Editing a nanobody against a coiled-coil-helix-coiled-coil-helix protein

The target is coiled-coil-helix-coiled-coil-helix domain-containing protein 7 from Plakobranchidae, or possibly one domain of it. The site is largely helical and mixes hydrophobic side chains with charged ones.

Target sequence: MADDKQKHRFCDNQHKKSAYEAAMHFKNPCVKEHQMTMQCLDETGYDRAQCDKFYENYRNCKKFWSWITAERKRKGIKPHLPDPDDREAVKQEYIHLMHQT

Starting nanobody sequence: QVQLQESGGGLVQAGGSLRLTCALSERTSRIRALGWFRQPPGKEREFVASLSLYIGLTHYTDSVKGRFTISRDNAENTLYLQMNSLKTEDTAVYYCAAGKRPGLYSAEEVDYWGQGTQVTVSS

The two are predicted to dock like this:
Amino acid sequence: MADDKQKHRFCDNQHKKSAYEAAMHFKNPCVKEHQMTMQCLDETGYDRAQCDKFYENYRNCKKFWSWITAERKRKGIKPHLPDPDDREAVKQEYIHLMHQT
Amino acid sequence: QVQLQESGGGLVQAGGSLRLTCALSERTSRIRALGWFRQPPGKEREFVASLSLYIGLTHYTDSVKGRFTISRDNAENTLYLQMNSLKTEDTAVYYCAAGKRPGLYSAEEVDYWGQGTQVTVSS
Repeated sequence: MADDKQKHRFCDNQHKKSAYEAAMHFKNPCVKEHQMTMQCLDETGYDRAQCDKFYENYRNCKKFWSWITAERKRKGIKPHLPDPDDREAVKQEYIHLMHQT
Repeated sequence: QVQLQESGGGLVQAGGSLRLTCALSERTSRIRALGWFRQPPGKEREFVASLSLYIGLTHYTDSVKGRFTISRDNAENTLYLQMNSLKTEDTAVYYCAAGKRPGLYSAEEVDYWGQGTQVTVSS
């Protein structure tokens, strides 16, 4: 545990880590939901029962963006996974349209 | 500035088909939805169909479900309305519409209107 964390404190790693995190958010629209689940597990001593809501939220996030990607692919809308800047607008579009019908 | 130009209207017998075309003059910064409305003789302009631009979800008024299909050609910046199994009650001026919000179900939600094209369905 300590040895791996000490390796990750290398100064050059901060630049690589920042670029790496940006690449993760680009590819994974659910990074925040995953982090919330991990934070809950860390805070509760890995008590899954107390973190079920966070895990469910993370799973639903992945399911939602998988569905969005598939719909956009079927309809020829590119990029299939929306860019980060468009994701809030896509969520708002889904919520409004699904509740209107 | 968004400008909409409809074409493809005309006279058609009941049971026939017609395809309306709407050309958008400018690629749509901040347009979130496209749609078709119609105004029957002596009536208010009413919703027909809409297409959301980010997900591509479609909605139809009940009286046209299964008969009309809204679609878009992204390469040509063109919106279509395929109208099959036409009825005399479909007679109206048809309007292409665009909105800055994702819902486009009422005239109040429309930000840009086309000039309209007449569709007349005879028995």

All structures and outcomes are computed, not measured, with each effect judged by comparing predicted interfaces. Numbering is sequential along each chain and follows no antibody scheme. Each step edits the working design, the best nanobody so far.

The first step combines Tyr54→Trp and Gly56→Asn in CDR2, and predicted binding is far weaker. Tyr54 originally rests against target Asp86, Ala89 and Val90, with backbone hydrogen bonds to Arg72 and Glu93, while Gly56 has one to target Lys75. The variant cannot be placed reliably. Both edits add bulk, so either could crowd the loop.

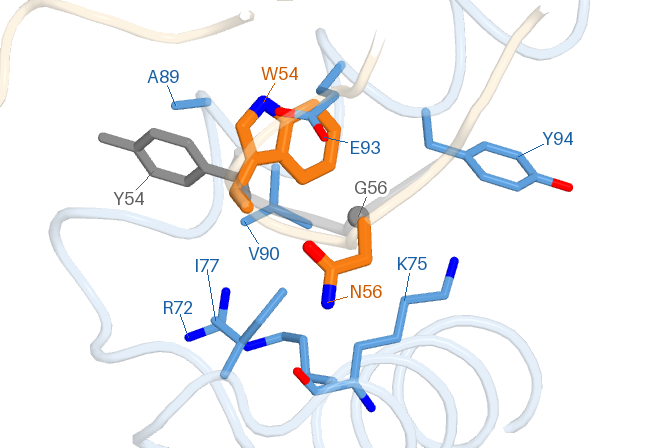
Tyr54→Trp and Gly56→Asn laid onto the earlier pose, with old side chains gray, new ones orange and target residues, including Arg72, Lys75 and Glu93, blue. Each close-up shows one of several predicted models, with close polar atoms joined by dashes; a bond that most other predictions lack is treated as absent in the text.

Ile55→Phe alone is predicted to destabilize the complex greatly. Ile55 nestles among target Trp67, Ile68, Val90, Glu93 and Tyr94, and no dependable pose emerges with phenylalanine. Since both residues are hydrophobic, the likely difficulty is fitting a broad, rigid ring into this space.

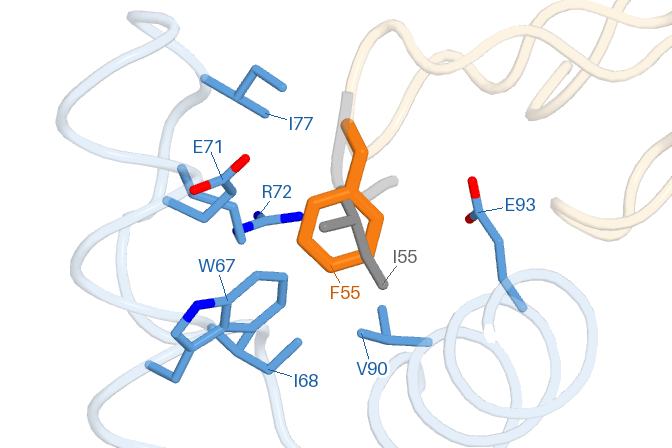
Ile55→Phe among target Trp67, Ile68, Val90 and Glu93.

With Leu57→Arg and Tyr105→Asp, the design ranks lower. Leu57 lies against target Leu97 and Met98, and Tyr105, in CDR3, against target Leu97 and Gln100. The variant's placement is uncertain. Bringing charges to a partly nonpolar surface may be costly, though the two effects cannot be separated.

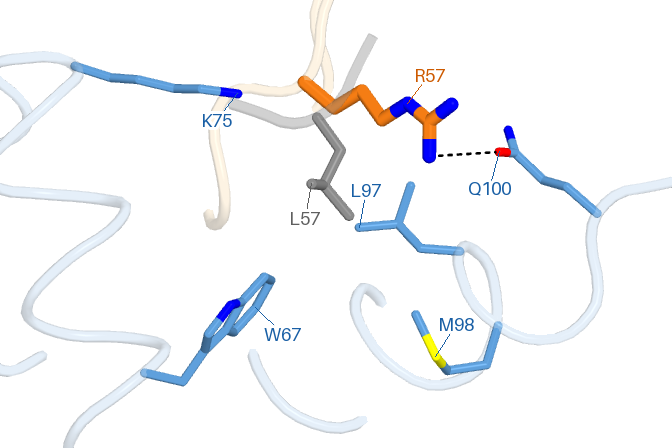
Leu57→Arg near target Leu97, Met98 and Gln100.

The next step makes Tyr54→Phe and Leu57→Ser, and computed binding goes up. Phe54 still covers target Asp86, Ala89 and Val90. Ser57 gives up leucine's contact with target Met98 but hydrogen-bonds to Glu93 through both backbone and side chain. The pose shifts, and binder Arg32 gains a salt bridge to target Asp86. A small hydroxyl suits a neighbouring carboxylate, which may explain the gain, but neither edit is isolated. Both enter the working design.

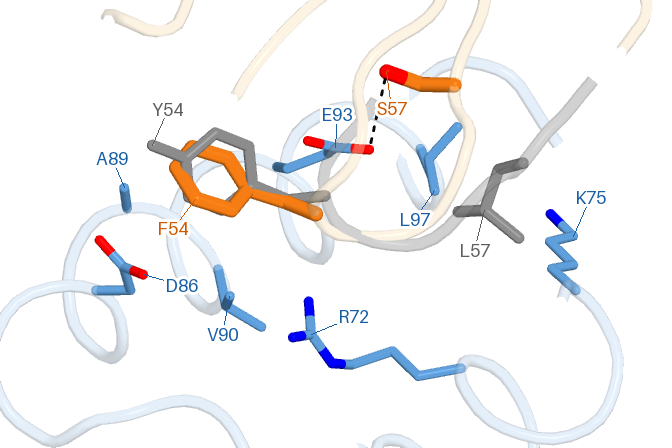
Tyr54→Phe and Leu57→Ser with target Asp86, Ala89, Val90, Glu93 and Leu97.

Leu53→Val with Ile55→Val ranks about the same. Position 53 loses its backbone hydrogen bond to target Arg72 and only grazes Ile77. Val55 still meets target Glu93 and Tyr94 but no longer reaches Trp67, Ile68, Val90 or Leu97. In the shifted pose, target Glu93 trades its bonds to binder Ser57 for a salt bridge with binder Arg32, so new contacts may offset the losses. Neither edit is kept.

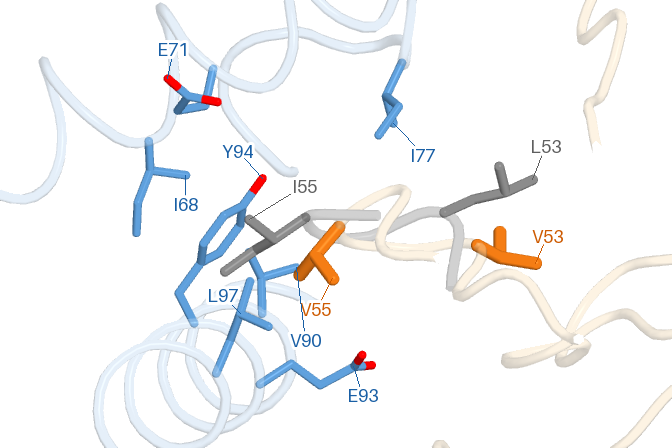
Leu53→Val and Ile55→Val with target Ile68, Ile77, Glu93 and Tyr94.

Tyr105→Met is predicted to be harmless, with no real gain. In the current pose neither side chain has a lasting contact with the target, which probably explains the indifference. Tyrosine stays.

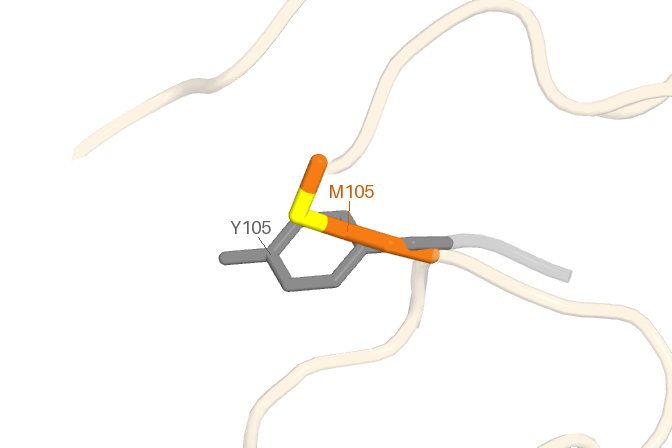
Tyr105→Met, with no target residue near enough to be drawn.

Pairing Leu53→Trp with Phe54→Tyr makes predicted binding weaker. Both original residues form backbone hydrogen bonds to target Arg72, and the variant has no trustworthy pose. Because the starting design accommodates Tyr54, the bulky tryptophan is the likelier cause, although this step cannot establish that.

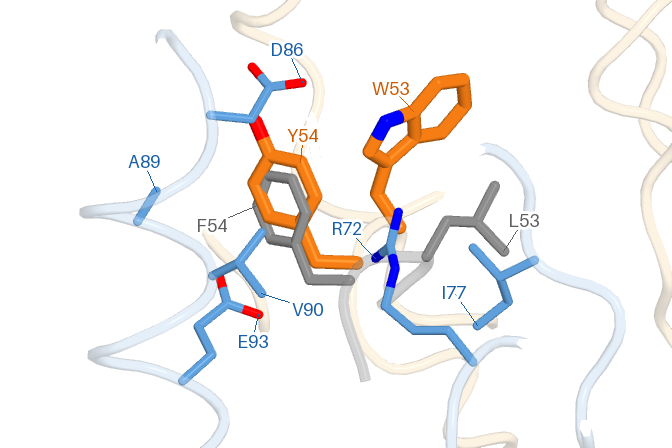
Leu53→Trp and Phe54→Tyr near target Arg72, Ile77, Asp86 and Val90.

After Phe54→Lys, computed binding goes down sharply. The edit removes the ring that lies on target Asp86, Ala89 and Val90, and the nanobody no longer settles into a clear position. A flexible, charged chain presumably cannot replace that flat surface, even with acidic residues nearby.

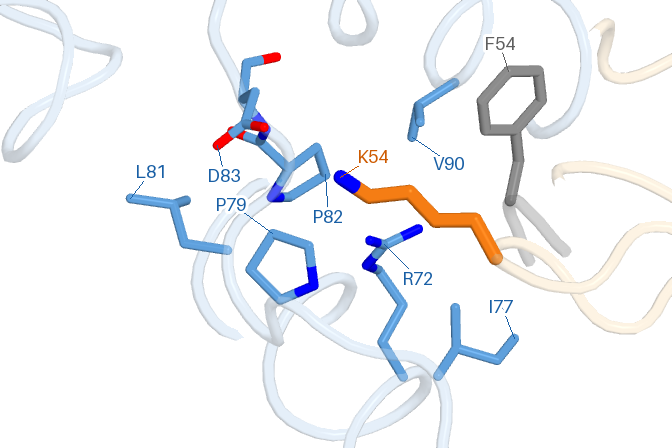
Phe54→Lys laid onto the earlier pose, near target Arg72, Ile77, Asp83 and Val90.

Gly56→Gln is predicted to be very harmful. Gly56 now makes a backbone hydrogen bond to target Glu93, whereas glutamine yields no credible arrangement. Glycine permits close approach and unusual backbone angles, and the loop may depend on either.

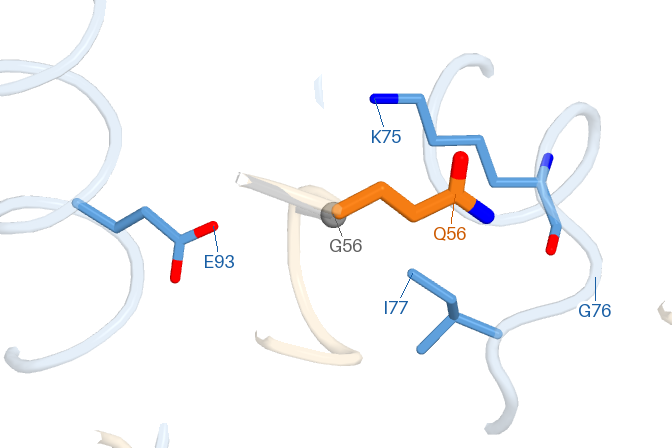
Gly56→Gln laid onto the earlier pose, beside target Lys75, Gly76, Ile77 and Glu93.

Arg30→Ser in CDR1 and Asp111→Ala in CDR3 are together predicted to stabilize the complex. Neither position steadily touches the target, before or after. Elsewhere, binder Arg32 exchanges its salt bridge with target Asp86 for contact with Ala89, and binder Phe54 gains a backbone hydrogen bond to target Glu93, while binder Ser52 and Leu53 lose hydrogen bonds. These mixed changes do not clearly explain the result. Both edits are carried forward.

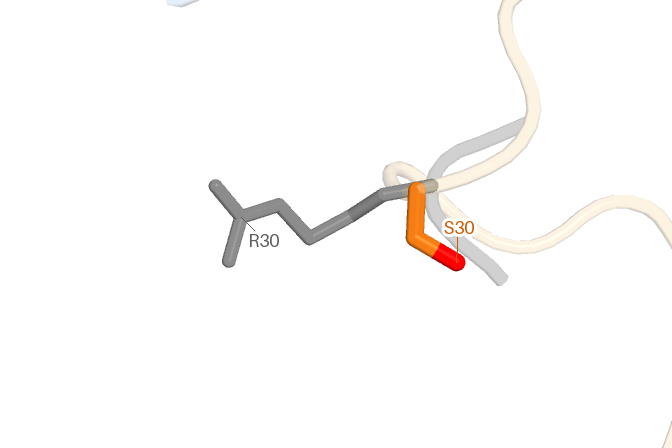
Arg30→Ser, with the old binder laid onto the new pose and no target residue close enough to be drawn.

Phe54→Tyr, now on its own, ranks higher and joins the working design. Tyrosine keeps the same packing against target Asp86, Ala89 and Val90 and the same backbone bonds to Arg72 and Glu93. Its hydroxyl may suit the polar surroundings, but no new bond accounts for the gain. This adds to the suspicion of Trp53 in the earlier pair, although the background has since changed.

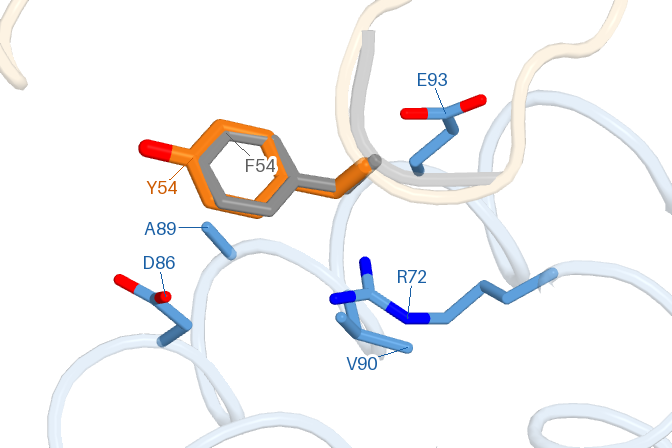
Phe54→Tyr with target Arg72, Asp86, Ala89, Val90 and Glu93.

For Tyr54→Lys with Ile55→Leu, predicted binding is much weaker. The original pair spans the target from Asp86 and Ala89 to Trp67, Ile68 and Tyr94, while the new pair cannot be positioned with confidence. Lysine's earlier result suggests that it could suffice for the loss, leaving leucine's effect unknown.

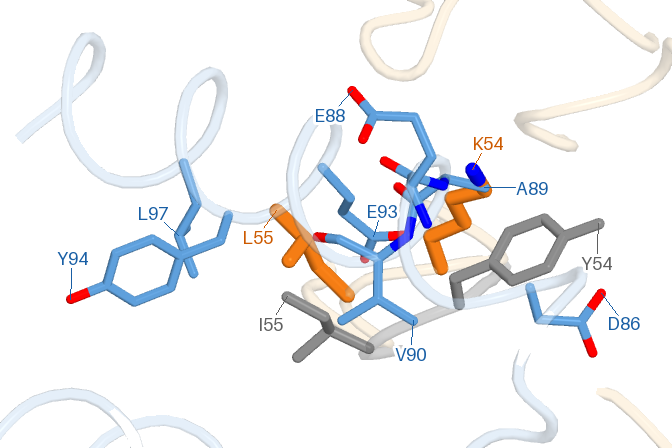
Tyr54→Lys and Ile55→Leu laid onto the earlier pose, near target Asp86, Val90, Glu93 and Tyr94.

Repeating Tyr105→Met leaves computed binding essentially unchanged. By now Tyr105 leans on target His96 and hydrogen-bonds to Gln100, whereas methionine merely brushes Gln100. Those contacts therefore seem to contribute little. The working design retains tyrosine.

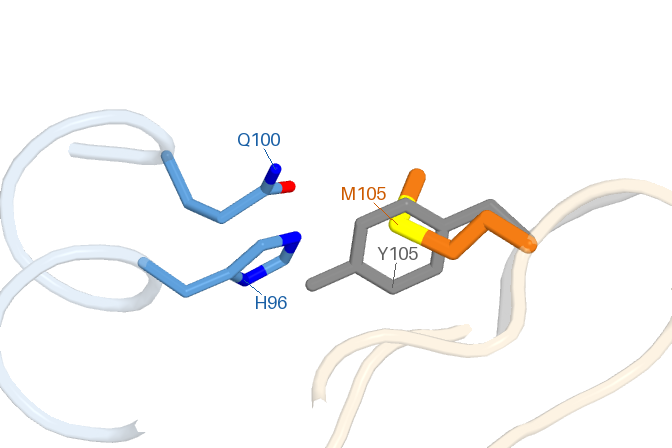
Tyr105→Met beside target His96 and Gln100.

Tyr54→Ile with His59→Ser ranks far lower. The step removes both the ring over target Ala89 and Val90 and a CDR2 histidine that hydrogen-bonds to target Gln100, leaving the pose unresolved. Branched isoleucine may be a poor substitute for a flat ring, but the lost histidine could also matter.

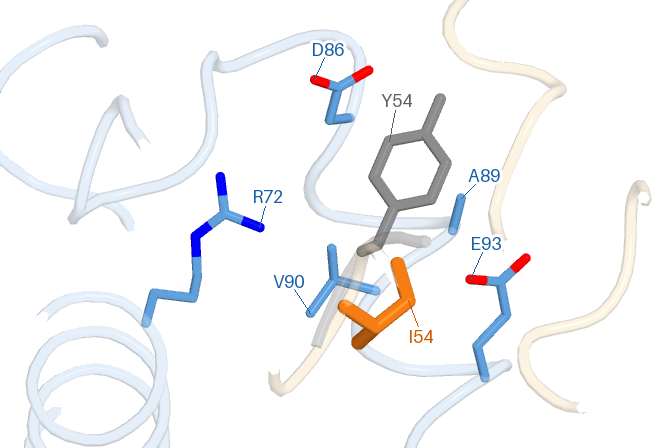
Tyr54→Ile with target Arg72, Asp86, Ala89 and Val90.

Together, Tyr54→Leu and Ser57→Glu are predicted to destabilize the complex severely. Beforehand, Tyr54 covers its usual patch, and Ser57 hydrogen-bonds to target Glu93 and touches Leu97. No reliable contacts can be assigned afterwards. The new glutamate may repel target Glu93, and leucine lacks the aromatic face, so either edit could be responsible.

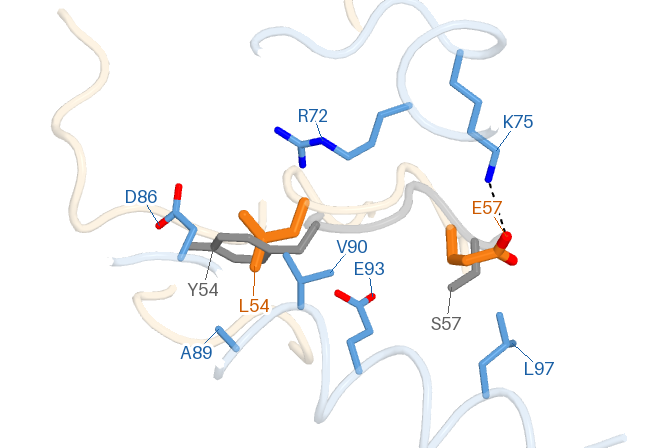
Tyr54→Leu and Ser57→Glu with target Ala89, Val90, Glu93 and Leu97.

Ile31→Leu in CDR1 with Ser52→Gly in CDR2 is predicted to be helpful, and both are kept. Position 31 has no persistent target contact in either form. Ser52 sits against target Glu93, which glycine scarcely reaches, and binder Pro102 gains contact with target Gln92. The loops may settle more comfortably, but the contacts offer no firm explanation and neither edit can take the credit alone.

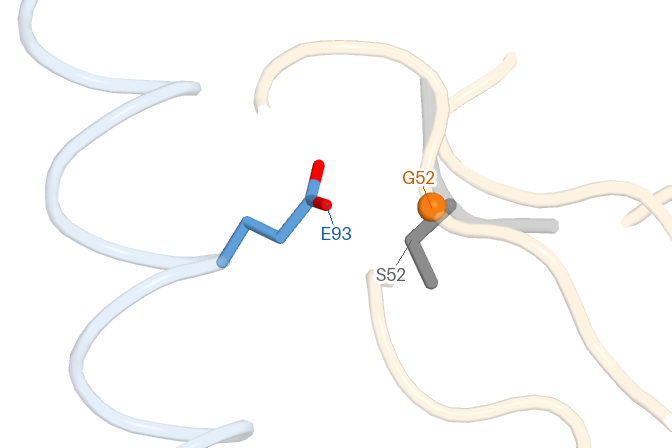
Ser52→Gly beside target Glu93.

This working design is the best overall, ranking far higher than the start, with a confidently predicted interface. It carries Arg30→Ser, Ile31→Leu, Ser52→Gly, Leu57→Ser and Asp111→Ala, with position 54 back at tyrosine.

Final nanobody sequence: QVQLQESGGGLVQAGGSLRLTCALSERTSSLRALGWFRQPPGKEREFVASLGLYIGSTHYTDSVKGRFTISRDNAENTLYLQMNSLKTEDTAVYYCAAGKRPGLYSAEEVAYWGQGTQVTVSS

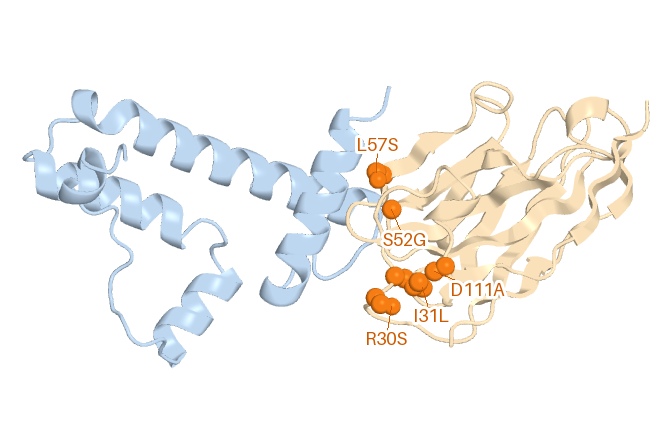
The whole final complex, with the target pale blue, the binder pale orange and side chains that differ from the start as orange spheres.

The predictions favor an interface carried by binder residues 53 to 57, whose backbone hydrogen-bonds to target Arg72, Lys75 and especially Glu93. At binder position 54 they favor tyrosine, or less strongly phenylalanine, over target Asp86, Ala89 and Val90. Isoleucine at 55 suits the hydrophobic patch of target Trp67, Ile68, Val90 and Tyr94, with valine tolerated in one pairing. They also favor glycine at 56 and a small hydrogen-bond donor, serine, at 57. Binder Pro102 and Tyr105 extend the interface toward target His96 and Gln100, although methionine serves about as well at 105. The edits at binder positions 30, 31, 52 and 111 are favored in the pairs tried, despite little direct contact.

The predictions argue most clearly against lysine at binder position 54, phenylalanine at 55 and glutamine at 56, each tested alone. With less certainty, because the evidence comes from paired edits, they also disfavor tryptophan at 53 or 54, an aliphatic side chain at 54 and a long, charged one at 57.